# Reading the interface between a minibinder and a Uma2 family endonuclease

The target is a Uma2 family endonuclease from Dyadobacter, or possibly one domain of it: MYLGSWLLQKGIKGKVFDSSAGFTLPNSAVRSPDFSWIRLEKWAALPGNDKEKFAHICPDFVIEVRSKSDSVKFLKNKMQEYVENGCELSWLIDRFNQKVYIYQPDLPVIEHHHFDFQLSGEPLFPGFEINLHEIENS

The starting design is a minibinder of 94 residues: GKKLSGSEAAKALAKFERRKKYLIAYLENYARNNGGDKDALKAVEQIKSLTMEELDEFIELWSELQKLREALGQSFVSPLEALEKYNEVQAERQ

Backbone model:
């Protein structure tokens, strides 16, 4: 929720969802990311009935935060699935191993092995950076 | 020869610009967090100068290195490390 306010404060327009929302991806998988964002024009193009539940759309931006019960491998596969199905930027945050994995279409995965850096939203969110502690504190 | 429609050319250019922009942002951030690392700053300038074909070639090499490292249970290949390898390959072609 605070991340959605952050995007709006930076003038980044779109629909924000928490883990209560689900999406039917082009490959027919149904996923509920911890955080997702869909650019306004893409969301507006959906039929109204599709917006009600499990919209047939892949979010443009996804964040998954690893819970203790999640395997890193399972989450990595899910993050790769998002980008293969149209997601433009995905972050996997593993606070147990102090790692962040950044997925983008057509680029190898970028890994950060500590949390002392500003996480960039480029190129999807020009000029946007966020401290990971701000994500954890919201 | 590849023949691209105007729409396909625009998408390819947008993809090229997006990839380049992200790599530059990553390397600039890395340099800032590592005392103005000179190799990272040189890498920024190199990435800026790559043509579309050169960037595609670099990304493909990086992806191959990453797959190899994963198959061997080894560590992540950073953009700096990948660029070093790319430069070695280009030098061997001469």
């Amino acid at each position: 929720m605070y991340l959605g306010s952050w995007l709006l404060q930076k003038g980044i327009k779109g629909k924000v969802f928490d883990s209560s929302a689900g999406f039917t991806l082009p490959n027919s998988a149904v996923r509920s990311p911890d955080f997702s964002w869909i650019r306004l024009e893409k969301w507006a193009a959906l039929p109204g009935n599709d917006k009600e539940k499990f919209a047939h759309i892949c979010p443009d931006f996804v964040i998954e935060v690893r819970s203790k019960s999640d395997s890193v491998k399972f989450l990595k596969n899910k993050m790769q699935e998002y980008v293969e199905n149209g997601c433009e930027l995905s972050w996997l945050i593993d606070r147990f191993n102090q790692k962040v994995y950044i997925y983008q279409p057509d680029l190898p995965v970028i890994e950060h092995h500590h949390f002392d850096f500003q996480l960039s939203g480029e190129p999807l969110f020009p000029g946007f950076e966020i401290n990971l502690h701000e994500i954890e504190n919201s | 020869g590849k023949k691209l429609s105007g729409s396909e050319a625009a998408k390819a250019l947008a993809k090229f610009e997006r990839r380049k922009k992200y790599l530059i942002a990553y390397l600039e951030n890395y340099a800032r967090n590592n005392g103005g690392d000179k190799d990272a700053l040189k890498a920024v300038e190199q990435i800026k100068s790559l043509t579309m074909e050169e960037l595609d070639e670099f990304i493909e090499l990086w992806s191959e290195l990453q797959k190899l490292r994963e198959a061997l249970g080894q560590s992540f290949v950073s953009p700096l490390e990948a660029l070093e390898k790319y430069n070695e390959v280009q030098a061997e072609r001469q």

The site is built from target strands and loops. It offers the nonpolar side chains of L107, P108, I110 and P123, along with acidic D106, E122 and E129. The binder meets it with helices 1, 3 and 4 and a loop. All structures and binding outcomes here are computed predictions, and none has been measured.

## Helix 3 and the target loop around P108

Step 1. Binder I59 rests against target L107. What does I59H do?

Result: Computed binding drops sharply, and the binder can no longer be placed reliably. A polar imidazole is probably a poor partner for leucine. The starting design remains the running best.

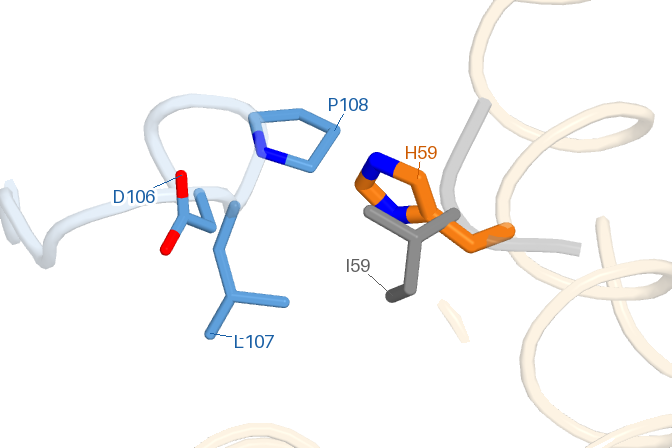
I59H beside target D106, L107 and P108, with the old side chain gray, the new one orange and target residues blue. Dashes in these pictures mark polar contacts in a single prediction; the text counts only contacts that most of the models share.

Step 2. Binder S63 only grazes target P108. How does S63A fare?

Result: Computed binding holds level, so serine stays. Alanine grazes P108 too, suggesting that the hydroxyl contributes little.

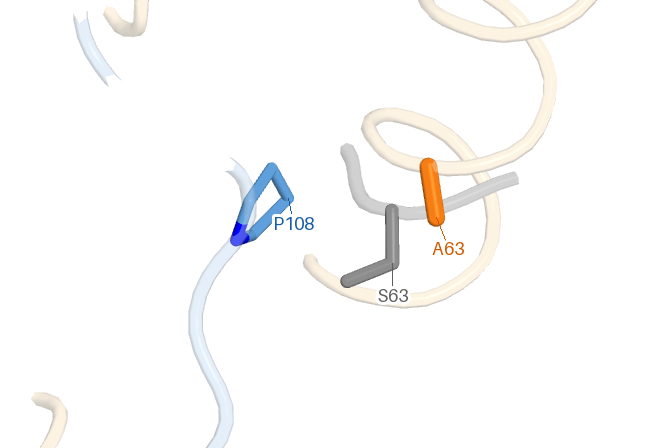
S63A near target P108.

Step 3. Binder W62 lies against target P108 and I110. What follows from W62Y?

Result: Computed binding goes up by a large margin, making this the running best. Tyrosine keeps P108, as aromatic rings often stack well on proline, but leaves I110. The salt bridge to target D106 passes from binder K15 to R18, while binder Y22 reaches target P105 and hydrogen-bonds to the E88 backbone. The gain may come from this wider resettling, since the ring's own contacts do not explain it.

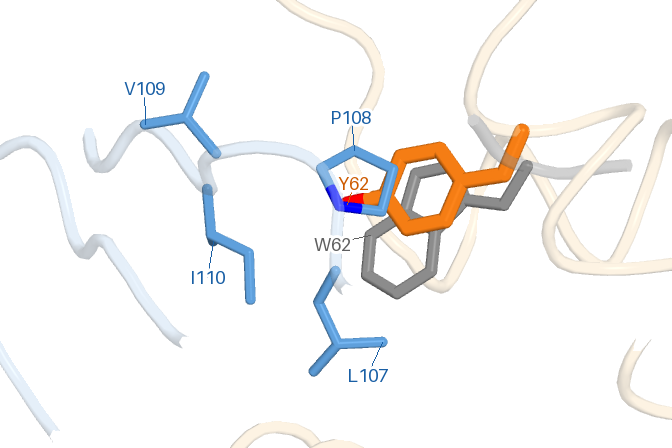
W62Y with target L107, P108, V109 and I110.

## Helix 1 and the flanking contacts

Step 4. Binder K21 brushes target P123. Does K21A make a difference?

Result: There is no real change in computed binding, and lysine is kept. Alanine sits against P123, but binder E28 now lies near target E122. Added packing and repulsion between the acids may cancel.

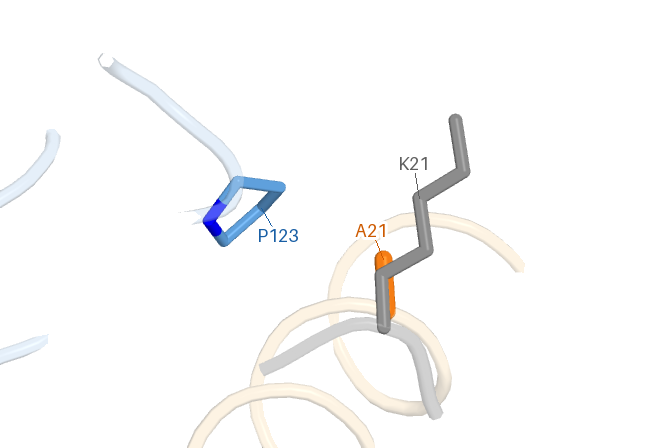
K21A next to target P123.

Step 5. Binder N33 touches target F117 and Q118 and hydrogen-bonds to the Q118 backbone. What happens with N33S?

Result: Computed binding is about the same, and the running best stands. Serine only skims target D116, F117 and Q118. Meanwhile binder Y22 trades target E88, P105 and P123 for I102 and I110, and binder R18 meets target P123. This repacking may offset the lost bond.

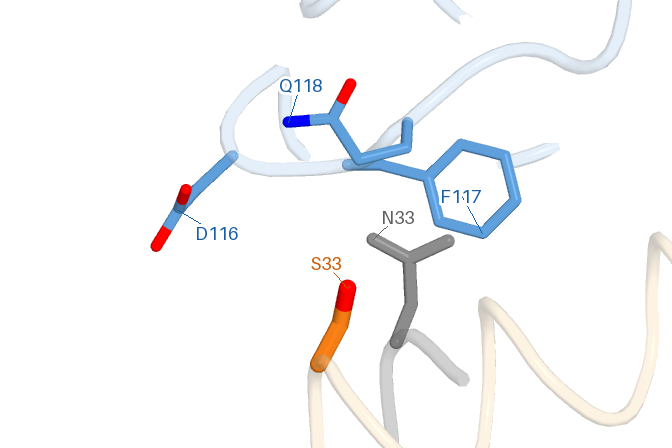
N33S alongside target D116, F117 and Q118.

Step 6. Binder K15 leans on target D106. What is the effect of K15T?

Result: The substitution leaves computed binding steady and is not carried forward. Threonine also touches D106. With binder R18 supplying the salt bridge, a charge at 15 seems dispensable.

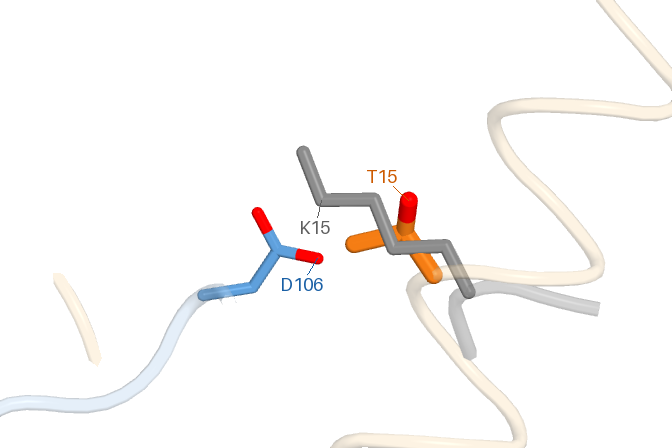
K15T facing target D106.

Step 7. Binder P79, in helix 4, contacts target I110. How does the design respond to P79A?

Result: Computed binding hardly moves, so proline remains. Alanine has no lasting target contact, and binder Y22 lets go of target E88 and P105. A new hydrogen bond from binder S75 to target K99 may compensate.

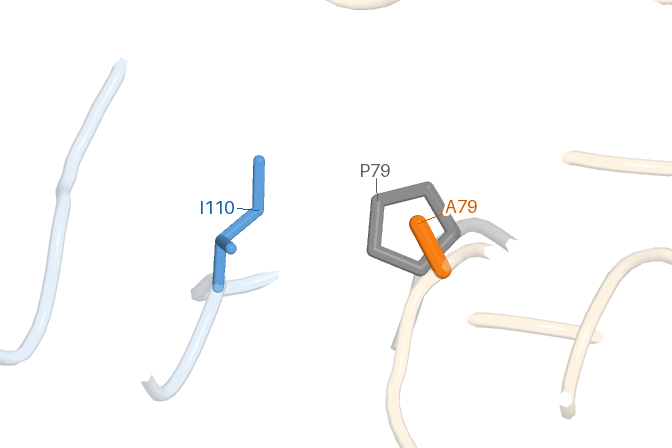
P79A near target I110.

## The middle and end of helix 1

Step 8. Binder N29 hydrogen-bonds to the backbone of target Q118 and rests on S120. What comes of N29T?

Result: Computed binding goes down steeply, and the substitution is dropped. Threonine still touches S120 but lacks the bond, and binder N33 loses its packing against Q118. The short, branched side chain probably cannot reach the backbone as the amide does.

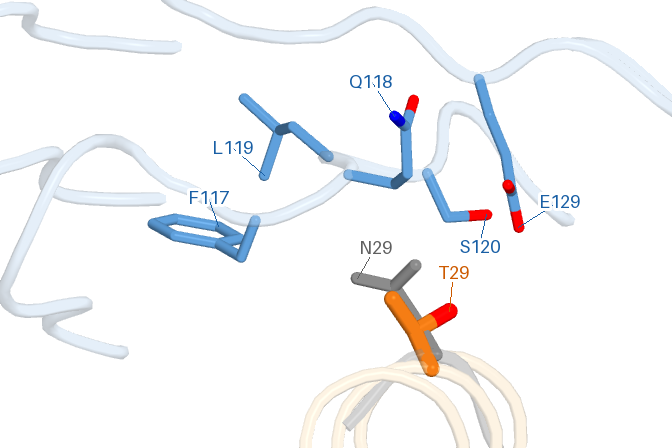
N29T among target F117, Q118, L119, S120 and E129.

Step 9. Binder Y26 covers target I110 and H112. What does Y26V bring?

Result: A large fall in computed binding follows, with no dependable placement of the binder, so tyrosine stays. Valine is nonpolar but likely too short to cover the surface beneath the ring.

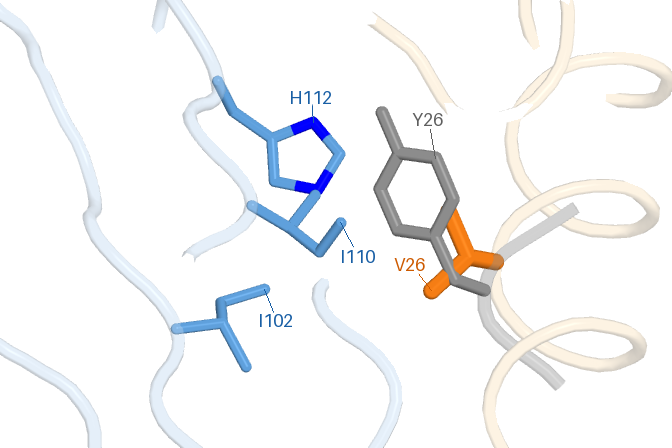
Y26V with target I102, I110 and H112.

Step 10. Binder Y22 contacts target Q104, P105, L107 and P123 and hydrogen-bonds to the E88 backbone. Where does Y22N lead?

Result: Computed binding goes up, and this becomes the running best. Asparagine touches only Q104, while binder R18 takes over the P105 contact. The contacts alone do not explain the gain, though a smaller polar residue may let the helix settle more comfortably.

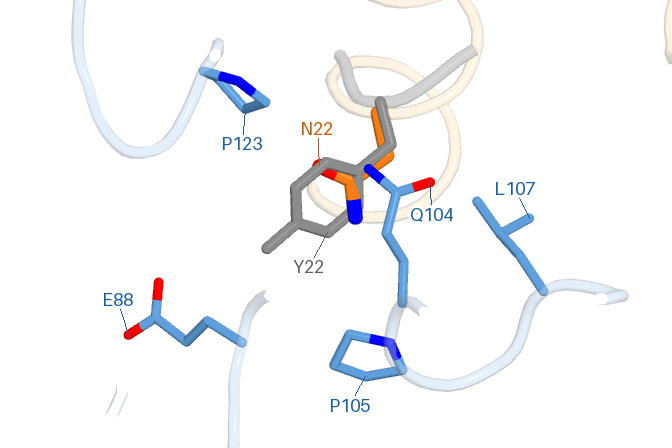
Y22N amid target E88, Q104, P105, L107 and P123.

Step 11. Binder N33 now rests on target F117, still bonded to the Q118 backbone. How does N33Q compare?

Result: Computed binding goes down, so asparagine is retained. Glutamine keeps those contacts and packs against Q118, and binder Y26 gains a hydrogen bond to target H112. However, binder N29 loses the bond it makes to the target S120 backbone in the running best. The extra length may nudge this neighbor out of position.

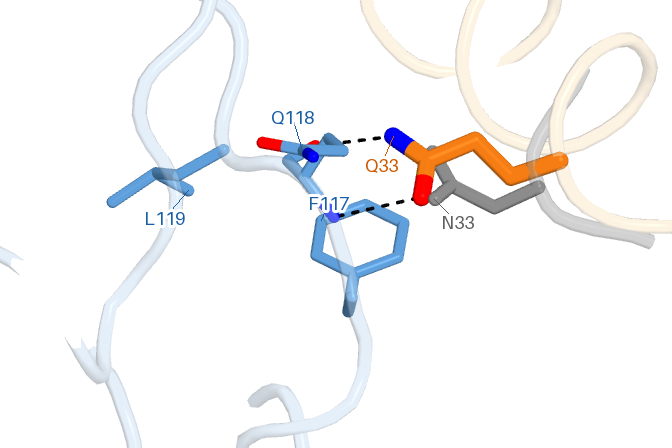
N33Q beside target F117, Q118 and L119.

## The binder loop and the polar edge

Step 12. Binder F76 lies on target Y101, V109 and E111, and its backbone hydrogen-bonds to E111. What changes with F76A?

Result: Computed binding stays roughly where it is, and phenylalanine is kept. Alanine retains the packing and backbone bond with E111 but loses the rest, and binder Q66 loses its bond to the target V109 backbone. The loop's main chain may matter more than the ring.

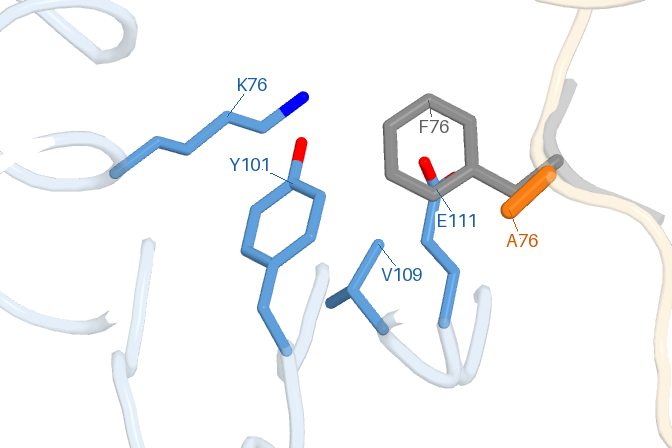
Binder substitution F76A with target K76, Y101, V109 and E111.

Step 13. Binder R32 forms salt bridges with target E122 and E129. What does R32K do?

Result: The substitution lowers computed binding and is set aside. Lysine pairs only with E129, and binder N29 loses its bond to target S120, although binder K21 gains packing on target P123. Arginine's broad guanidinium group is probably better at spanning the acids.

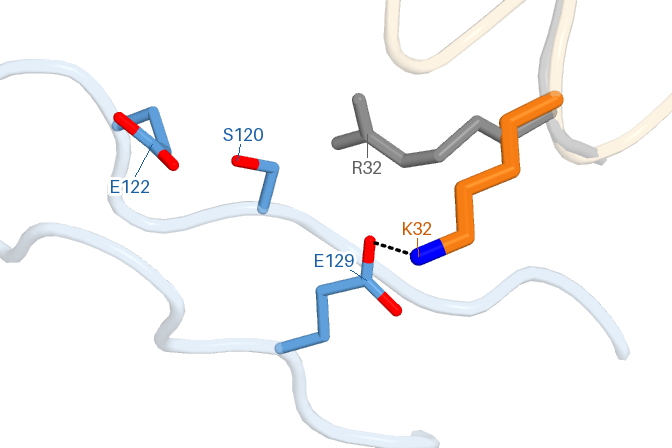
R32K near target S120, E122 and E129.

Step 14. Binder N33 has its contact with target F117 and its bond to the Q118 backbone. What follows from N33D?

Result: Computed binding falls a long way, leaving the running best unchanged. Aspartate still touches F117 but makes no bond to Q118. Binder N29 also leaves target S120, and binder Y26 leaves target I102. A carboxylate cannot donate a hydrogen bond, and nearby target acids may repel it.

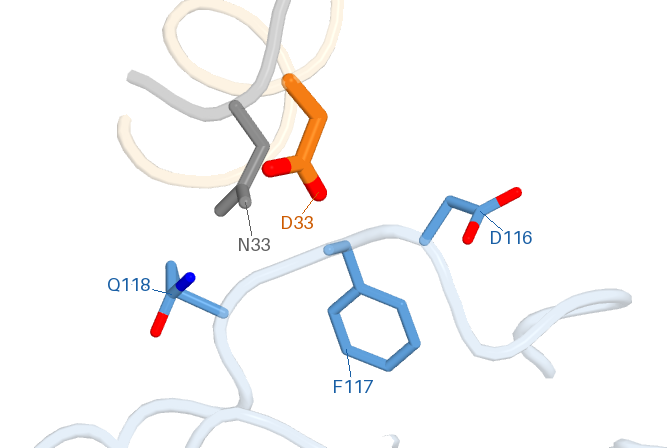
N33D with target D116, F117 and Q118.

## Across the face from P108 to Q118

Step 15. Binder Y62 sits on target P108. How does Y62W fare with binder N22 present?

Result: Computed binding is essentially unchanged, so tyrosine stays. Tryptophan touches P108 and I110. Binder F76 shifts from target Y101 to I110, binder Y26 leaves target I102, and binder N29 loses its bond to target S120. Either ring now serves, suggesting that tyrosine's earlier advantage depended on having tyrosine at binder position 22.

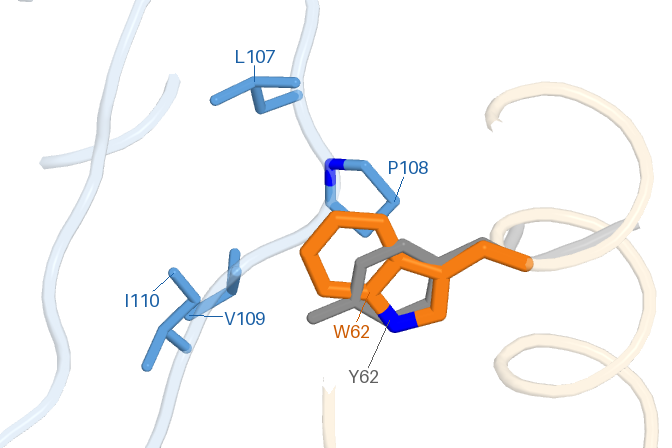
Y62W beside target L107, P108, V109 and I110.

Step 16. Binder S75 lightly touches target E111 and H113. What is the effect of S75T?

Result: No appreciable shift appears in computed binding, and serine remains. Threonine settles against H113 while binder I59 loses contact with target L107, perhaps an even trade.

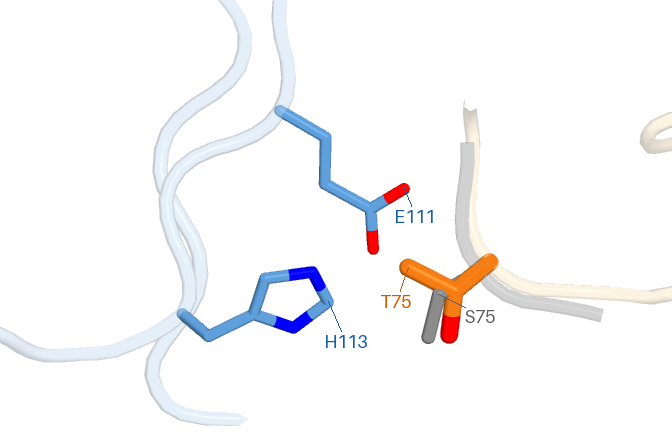
S75T near target E111 and H113.

Step 17. Binder N33 adjoins target F117 and bonds to the Q118 backbone. What happens with N33K?

Result: Down goes computed binding, by a wide margin, and lysine is not adopted. It abandons those contacts for a salt bridge with target E129. Binder N29 loses its bonds to the target Q118 and S120 backbone, and binder Y26 leaves target I102. The new ion pair apparently cannot repay that disruption.

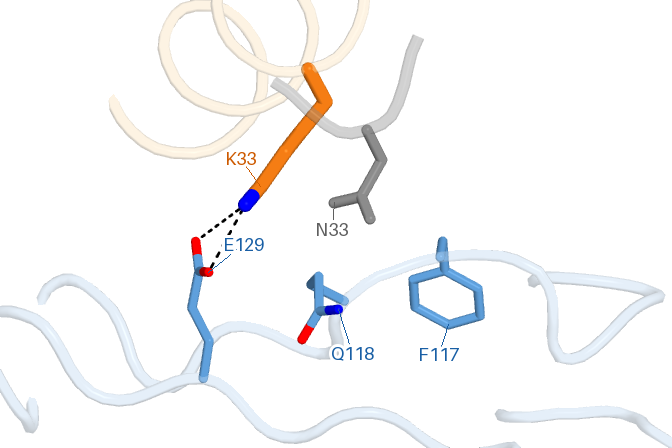
N33K with target F117, Q118 and E129.

Step 18. Binder Y62 presents its ring to target P108. What comes of Y62E?

Result: Computed binding goes down heavily, and the model finds no trustworthy arrangement of the complex. Tyrosine is retained. Glutamate probably fails because it removes the aromatic face and brings a charge to a nonpolar patch.

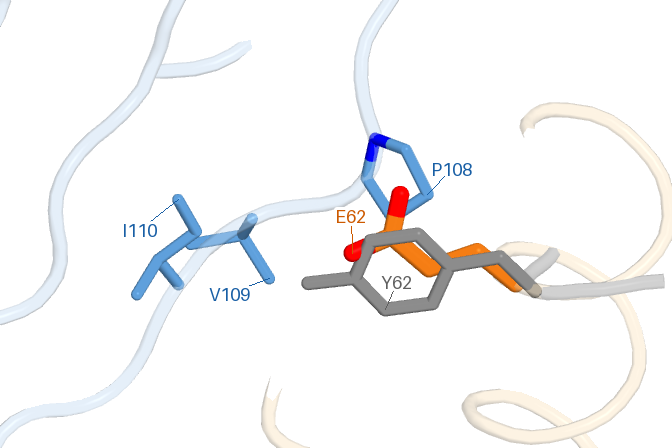
Y62E laid onto the earlier design's pose, with target P108, V109 and I110.

## What this target asks of a binder

The best design overall carries W62Y + Y22N, with computed binding far above the start and a confidently predicted interface: GKKLSGSEAAKALAKFERRKKNLIAYLENYARNNGGDKDALKAVEQIKSLTMEELDEFIELYSELQKLREALGQSFVSPLEALEKYNEVQAERQ

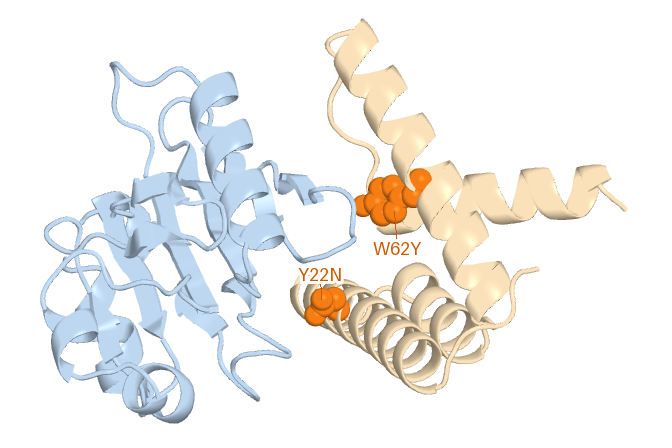
The final complex, with the target pale blue, the binder pale orange and side chains that differ from the start as orange spheres.

The predictions favor nonpolar cover for the target's I102 to I110 stretch. That means isoleucine at binder 59 near L107, an aromatic ring at 62 on P108, and tyrosine at 26 over I102 and I110. At binder 22, beside target Q104, asparagine is preferred to tyrosine despite touching less.

Along the polar edge, they favor asparagine at binder 29 and 33 to bond with the target backbone around Q118 and S120, and arginine at 32 to span target E122 and E129. Serine at 33 is tolerated, though it is tried only with binder Y22 present. Binder positions 15, 21, 63, 75, 76 and 79 each accept the substitution tried.

The predictions argue against histidine at binder 59, glutamate at 62, valine at 26, threonine at 29, lysine at 32, and a longer or charged side chain at 33. An added contact is of little use if it displaces those its neighbors already make.